# Designing a nanobody against SsgB

The site on SsgB, a sporulation-specific cell division protein from Saccharopolyspora erythraea, posed a problem of mixed chemistry. Its helices carried hydrophobic side chains, which are favorable to bury, beside carboxylates, which are costly to strip of water.

Target sequence: MRNDHVTLRSTAVFDLLAPQTPAVPVQVELRYDTRDPYAVVAAFRTGRAGWVEWVFARDLLADGLIAHAGVGDVTIRPAVDDPEVVVIELSSPSGHAVFEASAQELADFLDRTYDVVVPGNENLWVNVDDALTRLLPHDLS

Starting nanobody (VHH) sequence: QLQLVESGGGLVQAGGSMRLSCAASRNIRNDFVGWHRQAPGKQRELVAKILFVATLYADSVKGRFTISRDNTKNTVYLQMNSLKVEDTAVYYCAASSFSSPETYWGQGTQVTVSS

Folding the sequences together gives this model.
């Protein structure tokens, strides 16, 4: 069982789409922590000191780079006419937001996560007792 | 520049299996890599594509074909099972990146499925 845990971080800018206005750049921090090797975190800046975090599967991000992919509140897909752009849609009962992000930057981040935890080896980083205590969802909104 | 070399094609009886290989001249870890095929009198069509762990298949081959890769050998594979006569075609390996419009093609390998 691996216990030499690390956190990977990358800074990105996603463009928040809005009708009839230019896209609004939003600062985002991407994180991957080997304590939760199946997931990635996107932290969106929400003003001068606020952040909102969204957690989704690492494999959802990879799937979304190649085709439309979505589970629950998060969908990720390539832009219809531009393979260099990825569309990320976040949905809730009270609203939704659509972001455009660089496919290359997301792919580079995934590549760094795969260097640390090879796909299929995630279980080597998971403590069974700790995994059982994580059956409750962690919802950061 | 990227060079792609296909191998593994040939003649196989219907219901049989065959594995195609596509060797790349450089690391293709971050590239879209895929297999296309062109049957006589038909247009070239996508068969399967891979990026990292994500895969995409044509409906006609889902459940029968598996795309995979070995990054230590810069090689992408197409495992073809339950082959049908309709799978007879020249199979081409193709690769592209996110930031380049250029697609690199191999020279193709013939797959012939006899009844």
């Amino acid at each position: 069982m691996r216990n030499d845990h690390v956190t990977l971080r990358s800074t990105a800018v996603f463009d928040l789409l809005a009708p009839q206005t230019p896209a609004v750049p939003v600062q985002v921090e991407l994180r991957y922590d080997t304590r939760d090797p199946y997931a990635v975190v996107a932290a969106f800046r929400t003003g001068r000191a606020g952040w909102v975090e969204w957690v989704f599967a690492r494999d959802l991000l990879a799937d979304g780079l190649i085709a439309h992919a979505g589970v629950g509140d998060v969908t990720i897909r390539p832009a219809v006419d531009d393979p260099e752009v990825v569309v990320i849609e976040l949905s809730s009962p009270s609203g939704h937001a659509v972001f455009e992000a660089s496919a290359q930057e997301l792919a580079d981040f995934l590549d760094r996560t795969y260097d640390v935890v090879v796909p299929g080896n995630e279980n080597l980083w998971v403590n069974v007792d700790d995994a059982l205590t994580r059956l409750l969802p962690h919802d950061l909104s | 520049q990227l060079q792609l070399v296909e191998s593994g094609g040939g003649l196989v009886q219907a219901g049989g299996s065959m594995r195609l290989s596509c060797a790349a001249s450089r690391n293709i870890r971050n590239d879209f890599v895929g297999w296309h095929r062109q049957a006589p009198g038909k247009q070239r069509e996508l068969v399967a594509k891979i990026l990292f762990v994500a895969t995409l298949y044509a409906d006609s081959v889902k459940g029968r074909f598996t795309i995979s890769r070995d990054n230590t050998k810069n090689t992408v594979y197409l495992q073809m099972n339950s082959l049908k006569v309709e799978d007879t075609a020249v199979y081409y390996c193709a690769a592209s990146s996110f930031s380049s419009p250029e697609t690199y093609w191999g020279q193709g390998t013939q797959v012939t499925v006899s009844s």

All structures were modeled, and every outcome was a prediction drawn from them rather than a measurement. Numbering ran sequentially along each chain, not by an antibody scheme. Each step made one replacement in the running best, initially the starting nanobody, which had no reliable placement on SsgB.

Step 1. By the model's reckoning, the F52W variant was a weaker binder than the running best. Neither phenylalanine nor the larger tryptophan at this CDR2 position gave a dependable pose, so contacts could not explain the result.

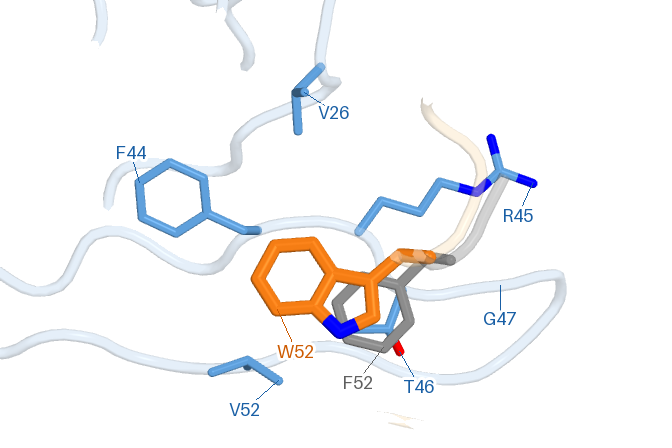
F52W near target Val26, Phe44 and Arg45, with the old binder laid onto the new pose, the old side chain gray, the new one orange and target residues blue. These views use one predicted model apiece and draw its polar contacts as dashes; only those that persist from model to model count as bonds in the text.

Step 2. F98N was predicted to be detrimental to binding, relative to the running best. It exchanged an aromatic ring in CDR3 for a small polar amide, and the nanobody's placement remained uncertain.

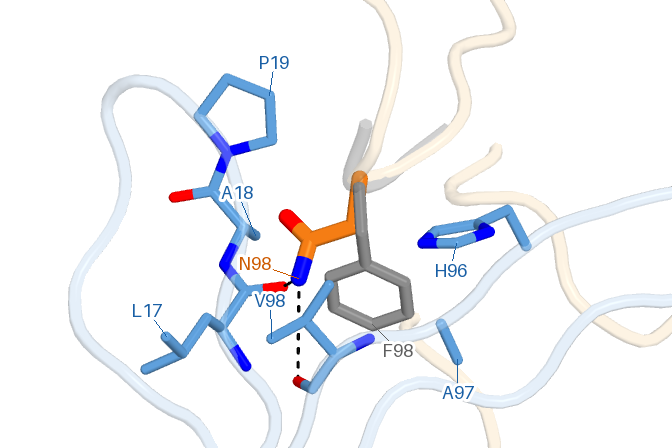
F98N near target Leu17, Pro19 and His96, with the old binder overlaid on the new pose.

Step 3. Engineered into the running best, F98Q loosened modeled binding. Glutamine offered one more methylene than asparagine, but again there was no trustworthy interface to interpret. The starting design remained the running best.

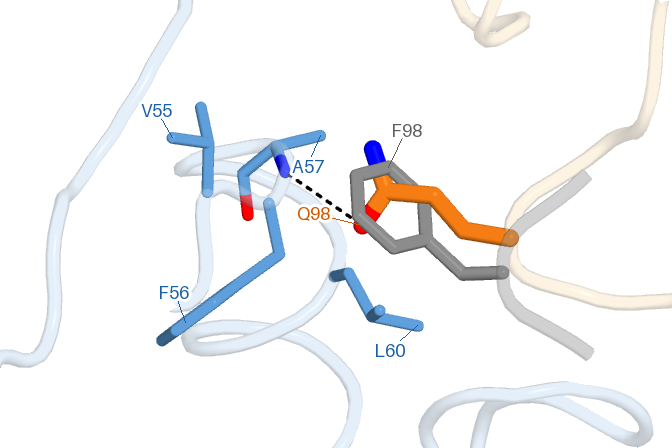
F98Q near target Val55, Phe56 and Leu60, with the old binder overlaid on the new pose.

Step 4. Versus the running best, the N30K variant was predicted to be much the stronger binder. The complex now had a well-defined pose, in which Lys30 of CDR1 formed a salt bridge with target Asp108 and lay against Asp111. Lysine probably supplied the reach and positive charge that asparagine lacked for this acidic helix. N30K was carried forward.

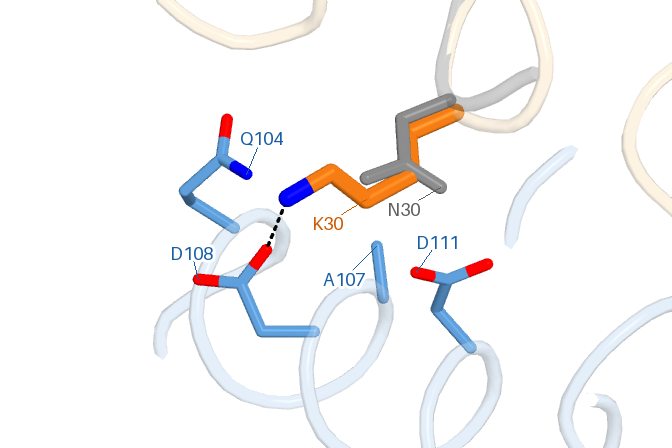
N30K with target Gln104, Ala107, Asp108 and Asp111.

Step 5. F98T, within CDR3, strongly disfavored binding in the model. Phe98 had rested on target Leu65, Ala103 and Ala107, whereas with threonine the pose became unreliable. A short, partly polar side chain probably covered this hydrophobic patch poorly.

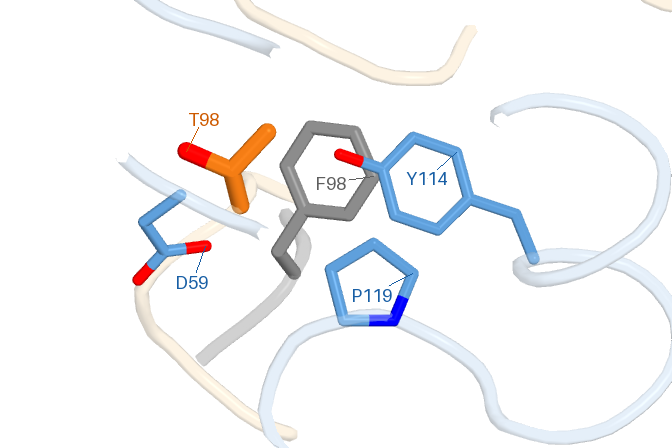
F98T near target Asp59, Tyr114 and Pro119, with the old binder overlaid on the new pose.

Step 6. The expected effect of L51F on affinity was highly detrimental. Leu51 in CDR2 had contacted target Leu65, and phenylalanine reached Ile66 as well. Binder Lys30 gained a salt bridge to Asp111, but Phe52 lost target Leu110, and Phe98 left Leu65 while gaining Pro83 and Glu84. The ring's bulk may have displaced the surrounding packing.

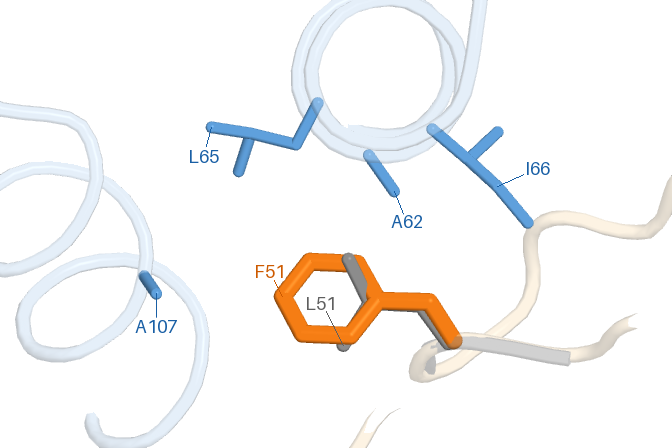
L51F with target Ala62, Leu65, Ile66 and Ala107.

Step 7. By the model's reckoning, the A54N variant was a far weaker binder than the running best. Ala54 in CDR2 had sat against target Ala62, Asp63 and Ile66, and asparagine left no credible pose. A space suited to a methyl group probably could not take a larger, polar amide.

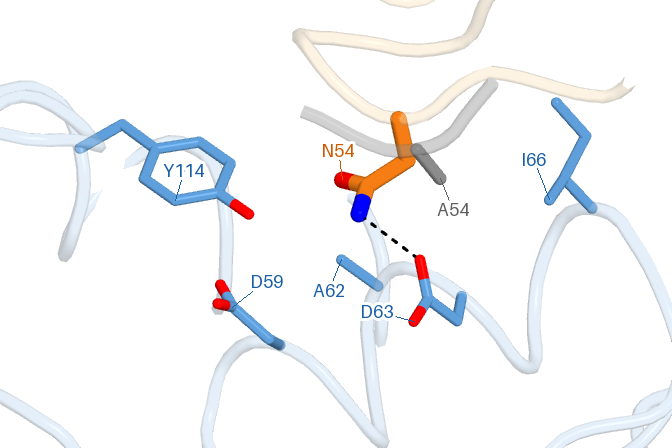
A54N with target Ala62, Asp63 and Ile66.

Step 8. F98Y was predicted to be very detrimental relative to the running best. Phe98 had covered target Leu65, Ala103 and Ala107, and one added hydroxyl left the nanobody without a settled placement. The patch may have offered that group neither room nor a hydrogen-bond partner.

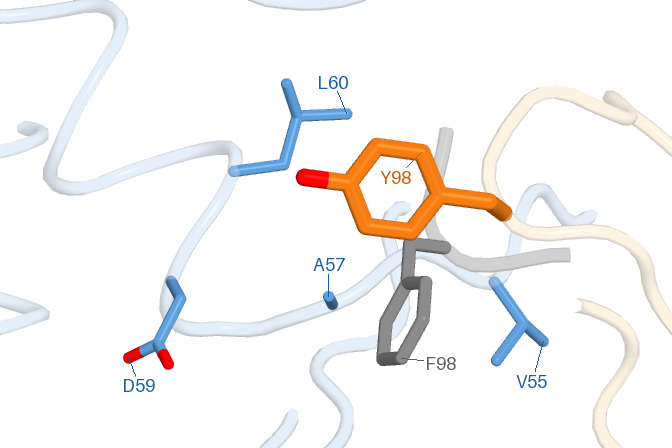
F98Y near target Val55, Asp59 and Leu60, with the old binder overlaid on the new pose.

Step 9. Introduced into the running best, L56Y loosened computed binding. Leu56 in CDR2 had only grazed target Ile66 and Ala67. Tyrosine packed against Ile66, and binder Lys49 gained a hydrogen bond to that residue's backbone. These apparent gains did not explain the decline.

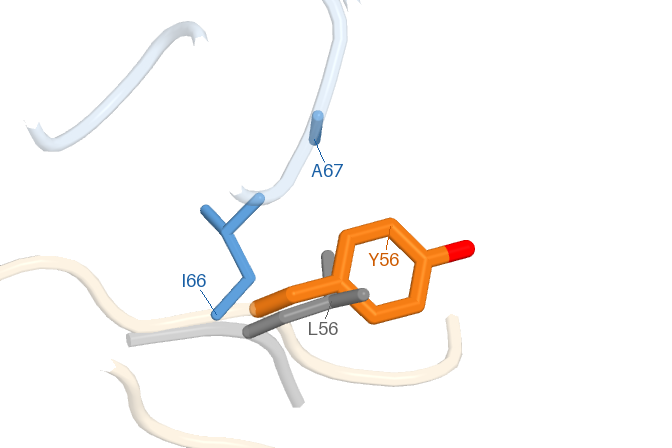
L56Y with target Ile66 and Ala67.

Step 10. Versus the running best, the V53Y variant was expected to be the stronger binder. Val53 in CDR2 had touched target Asp59 and Pro119, while tyrosine lay against Tyr114 and Pro119, whose rings plausibly suited an aromatic partner. Elsewhere, binder Lys30 gained a salt bridge to Asp111 and Leu56 settled onto Ile66, although Phe52 lost Leu110 and Ala54 lost Ile66. V53Y joined N30K in the running best.

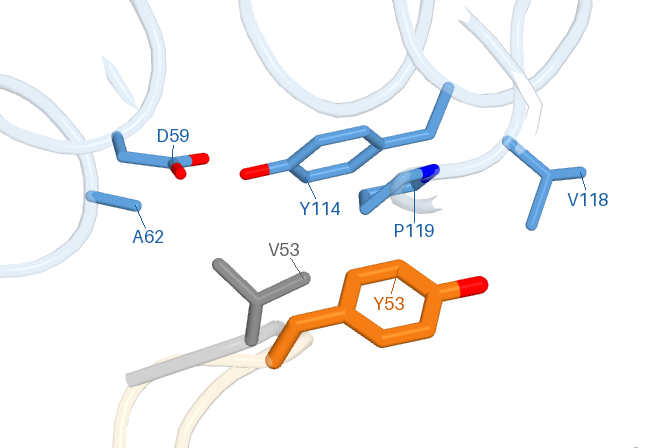
V53Y with target Asp59, Tyr114, Val118 and Pro119.

Step 11. K30R, within CDR1, disfavored modeled binding. Arginine kept lysine's salt bridges to target Asp108 and Asp111, while binder Tyr53 gained Val118 and Leu56 lost Ile66. The contacts gave no clear cause, but suggested that charge was not all that mattered here.

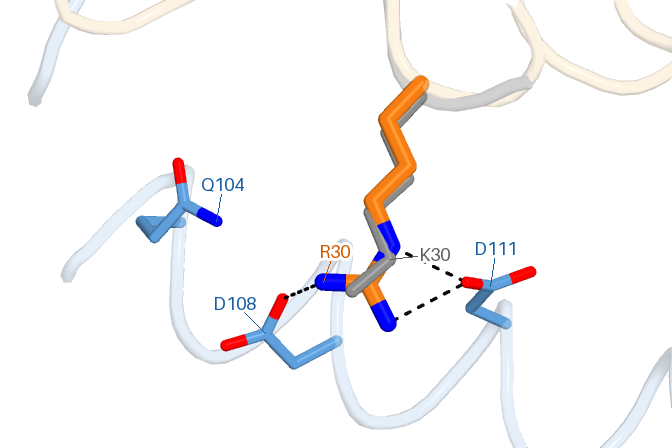
K30R with target Gln104, Asp108 and Asp111.

Step 12. For F98L, essentially no effect on affinity was expected. Leucine kept target Ala107 and exchanged Leu65 and Ala103 for Gln104. Binder Tyr53 gained Val118, and Arg29 lost its hydrogen bond to the Asp111 backbone. A sizable, wholly nonpolar side chain seemed sufficient here even without a ring. Phe98 was retained.

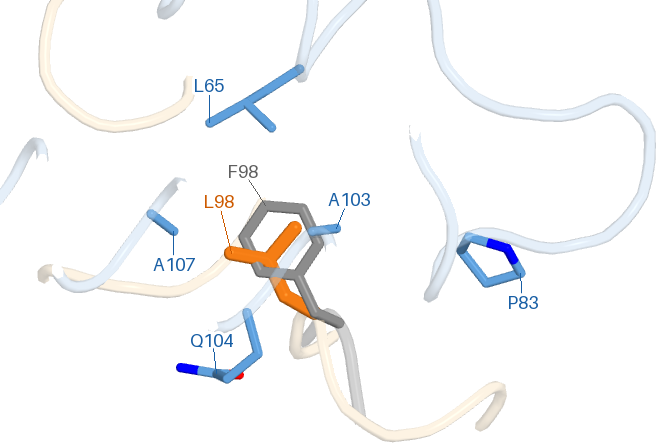
F98L with target Leu65, Ala103, Gln104 and Ala107.

Step 13. By the model's reckoning, the I50W variant was about as good a binder as the running best. Ile50 in CDR2 had just brushed target Ile66, whereas tryptophan met target Arg48 in a different pose. The tie therefore did not show that tryptophan fitted the original interface, and Ile50 stayed.

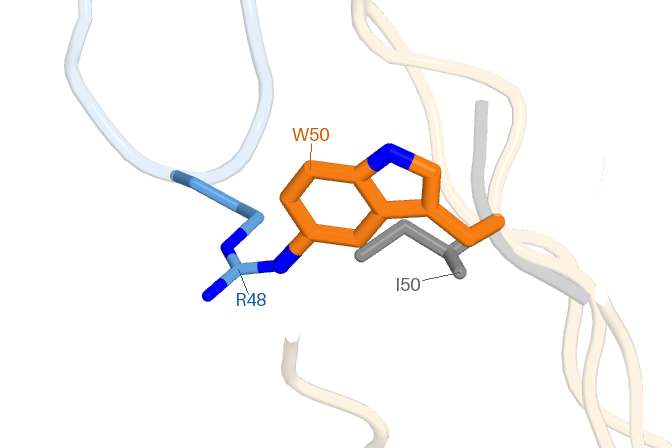
I50W near target Arg48, with the old binder overlaid on the new pose.

Step 14. R29G was predicted to be severely detrimental relative to the running best. Arg29 in CDR1 had formed salt bridges with target Asp111 and Asp115, also lying against Asp111 and hydrogen-bonding to its backbone. With glycine the pose was no longer dependable, probably because that anchor was gone and perhaps because the loop became more flexible.

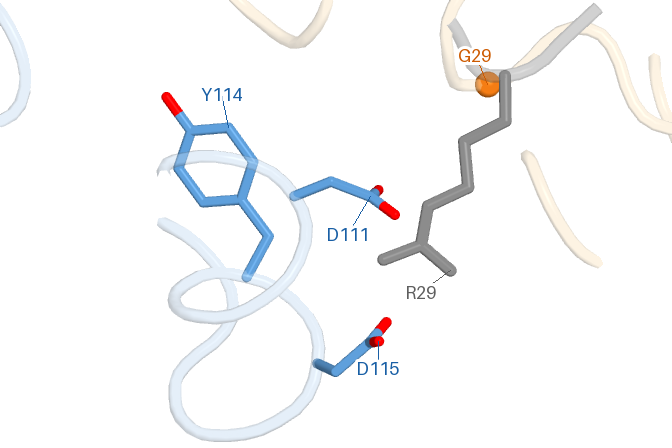
R29G with target Asp111, Tyr114 and Asp115.

Step 15. Engineered into the running best, F32M tightened predicted binding. Both side chains at this CDR1 position contacted target Ile66. With methionine, binder Lys49 gained a hydrogen bond to the Ile66 backbone, while Lys30 gave up its salt bridge to Asp111. The flexible chain may have fitted around Ile66 more easily than a rigid ring. F32M was carried forward.

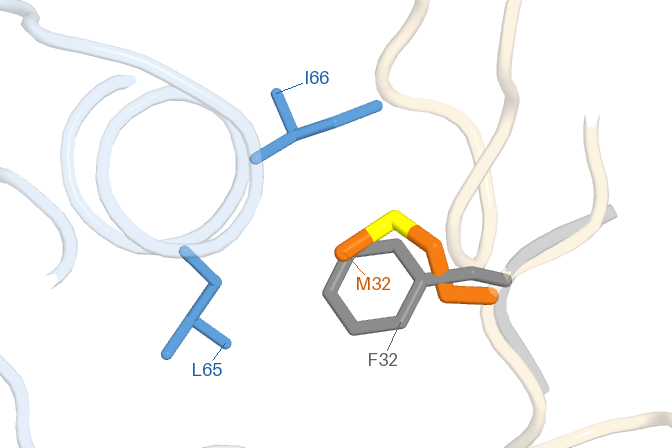
F32M with target Leu65 and Ile66.

Step 16. F52M, within CDR2, had a roughly neutral influence on computed binding. Methionine covered target Ala107, Asp111 and Tyr114 as phenylalanine had, suggesting that nonpolar coverage mattered more than aromaticity. Binder Arg29 lost its packing against Asp111, and Lys49 its hydrogen bond to Ile66, without evident net cost. Phe52 was retained.

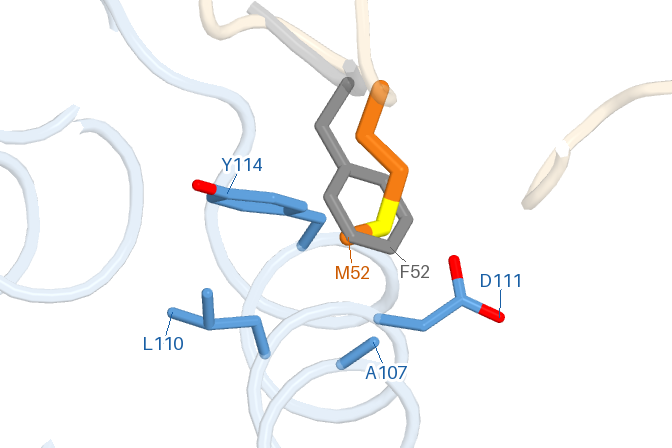
F52M with target Ala107, Leu110, Asp111 and Tyr114.

The best design overall was N30K+F32M+V53Y, which had a confidently modeled interface and was predicted to bind far better than the start.

Final sequence: QLQLVESGGGLVQAGGSMRLSCAASRNIRKDMVGWHRQAPGKQRELVAKILFYATLYADSVKGRFTISRDNTKNTVYLQMNSLKVEDTAVYYCAASSFSSPETYWGQGTQVTVSS

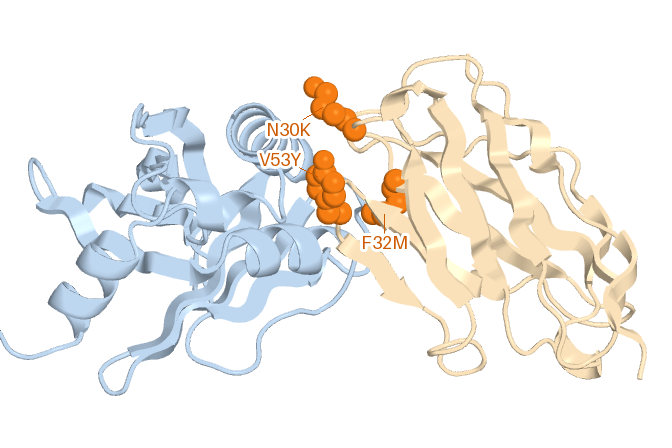
The final complex, with SsgB pale blue, the nanobody pale orange and the side chains of N30K+F32M+V53Y as orange spheres.

Against the target's acidic helix, the predictions favored positive charge in CDR1: Arg29 facing Asp111 and Asp115, and Lys30, in preference to arginine, facing Asp108. Over the hydrophobic surface they favored closely fitted nonpolar side chains. Binder Met32, Leu51, Ala54 and Leu56 gathered around target Ile66, with Lys49 reaching its backbone, and the aromatic Tyr53 covered target Tyr114, Val118 and Pro119. Beside target Ala107, binder position 52 accepted phenylalanine or methionine, and position 98 phenylalanine or leucine.

The predictions argued against removing the Arg29 side chain, adding polar groups at 98, placing an amide at 54, or putting aromatic rings at 51 or 56, even where those rings made new contacts.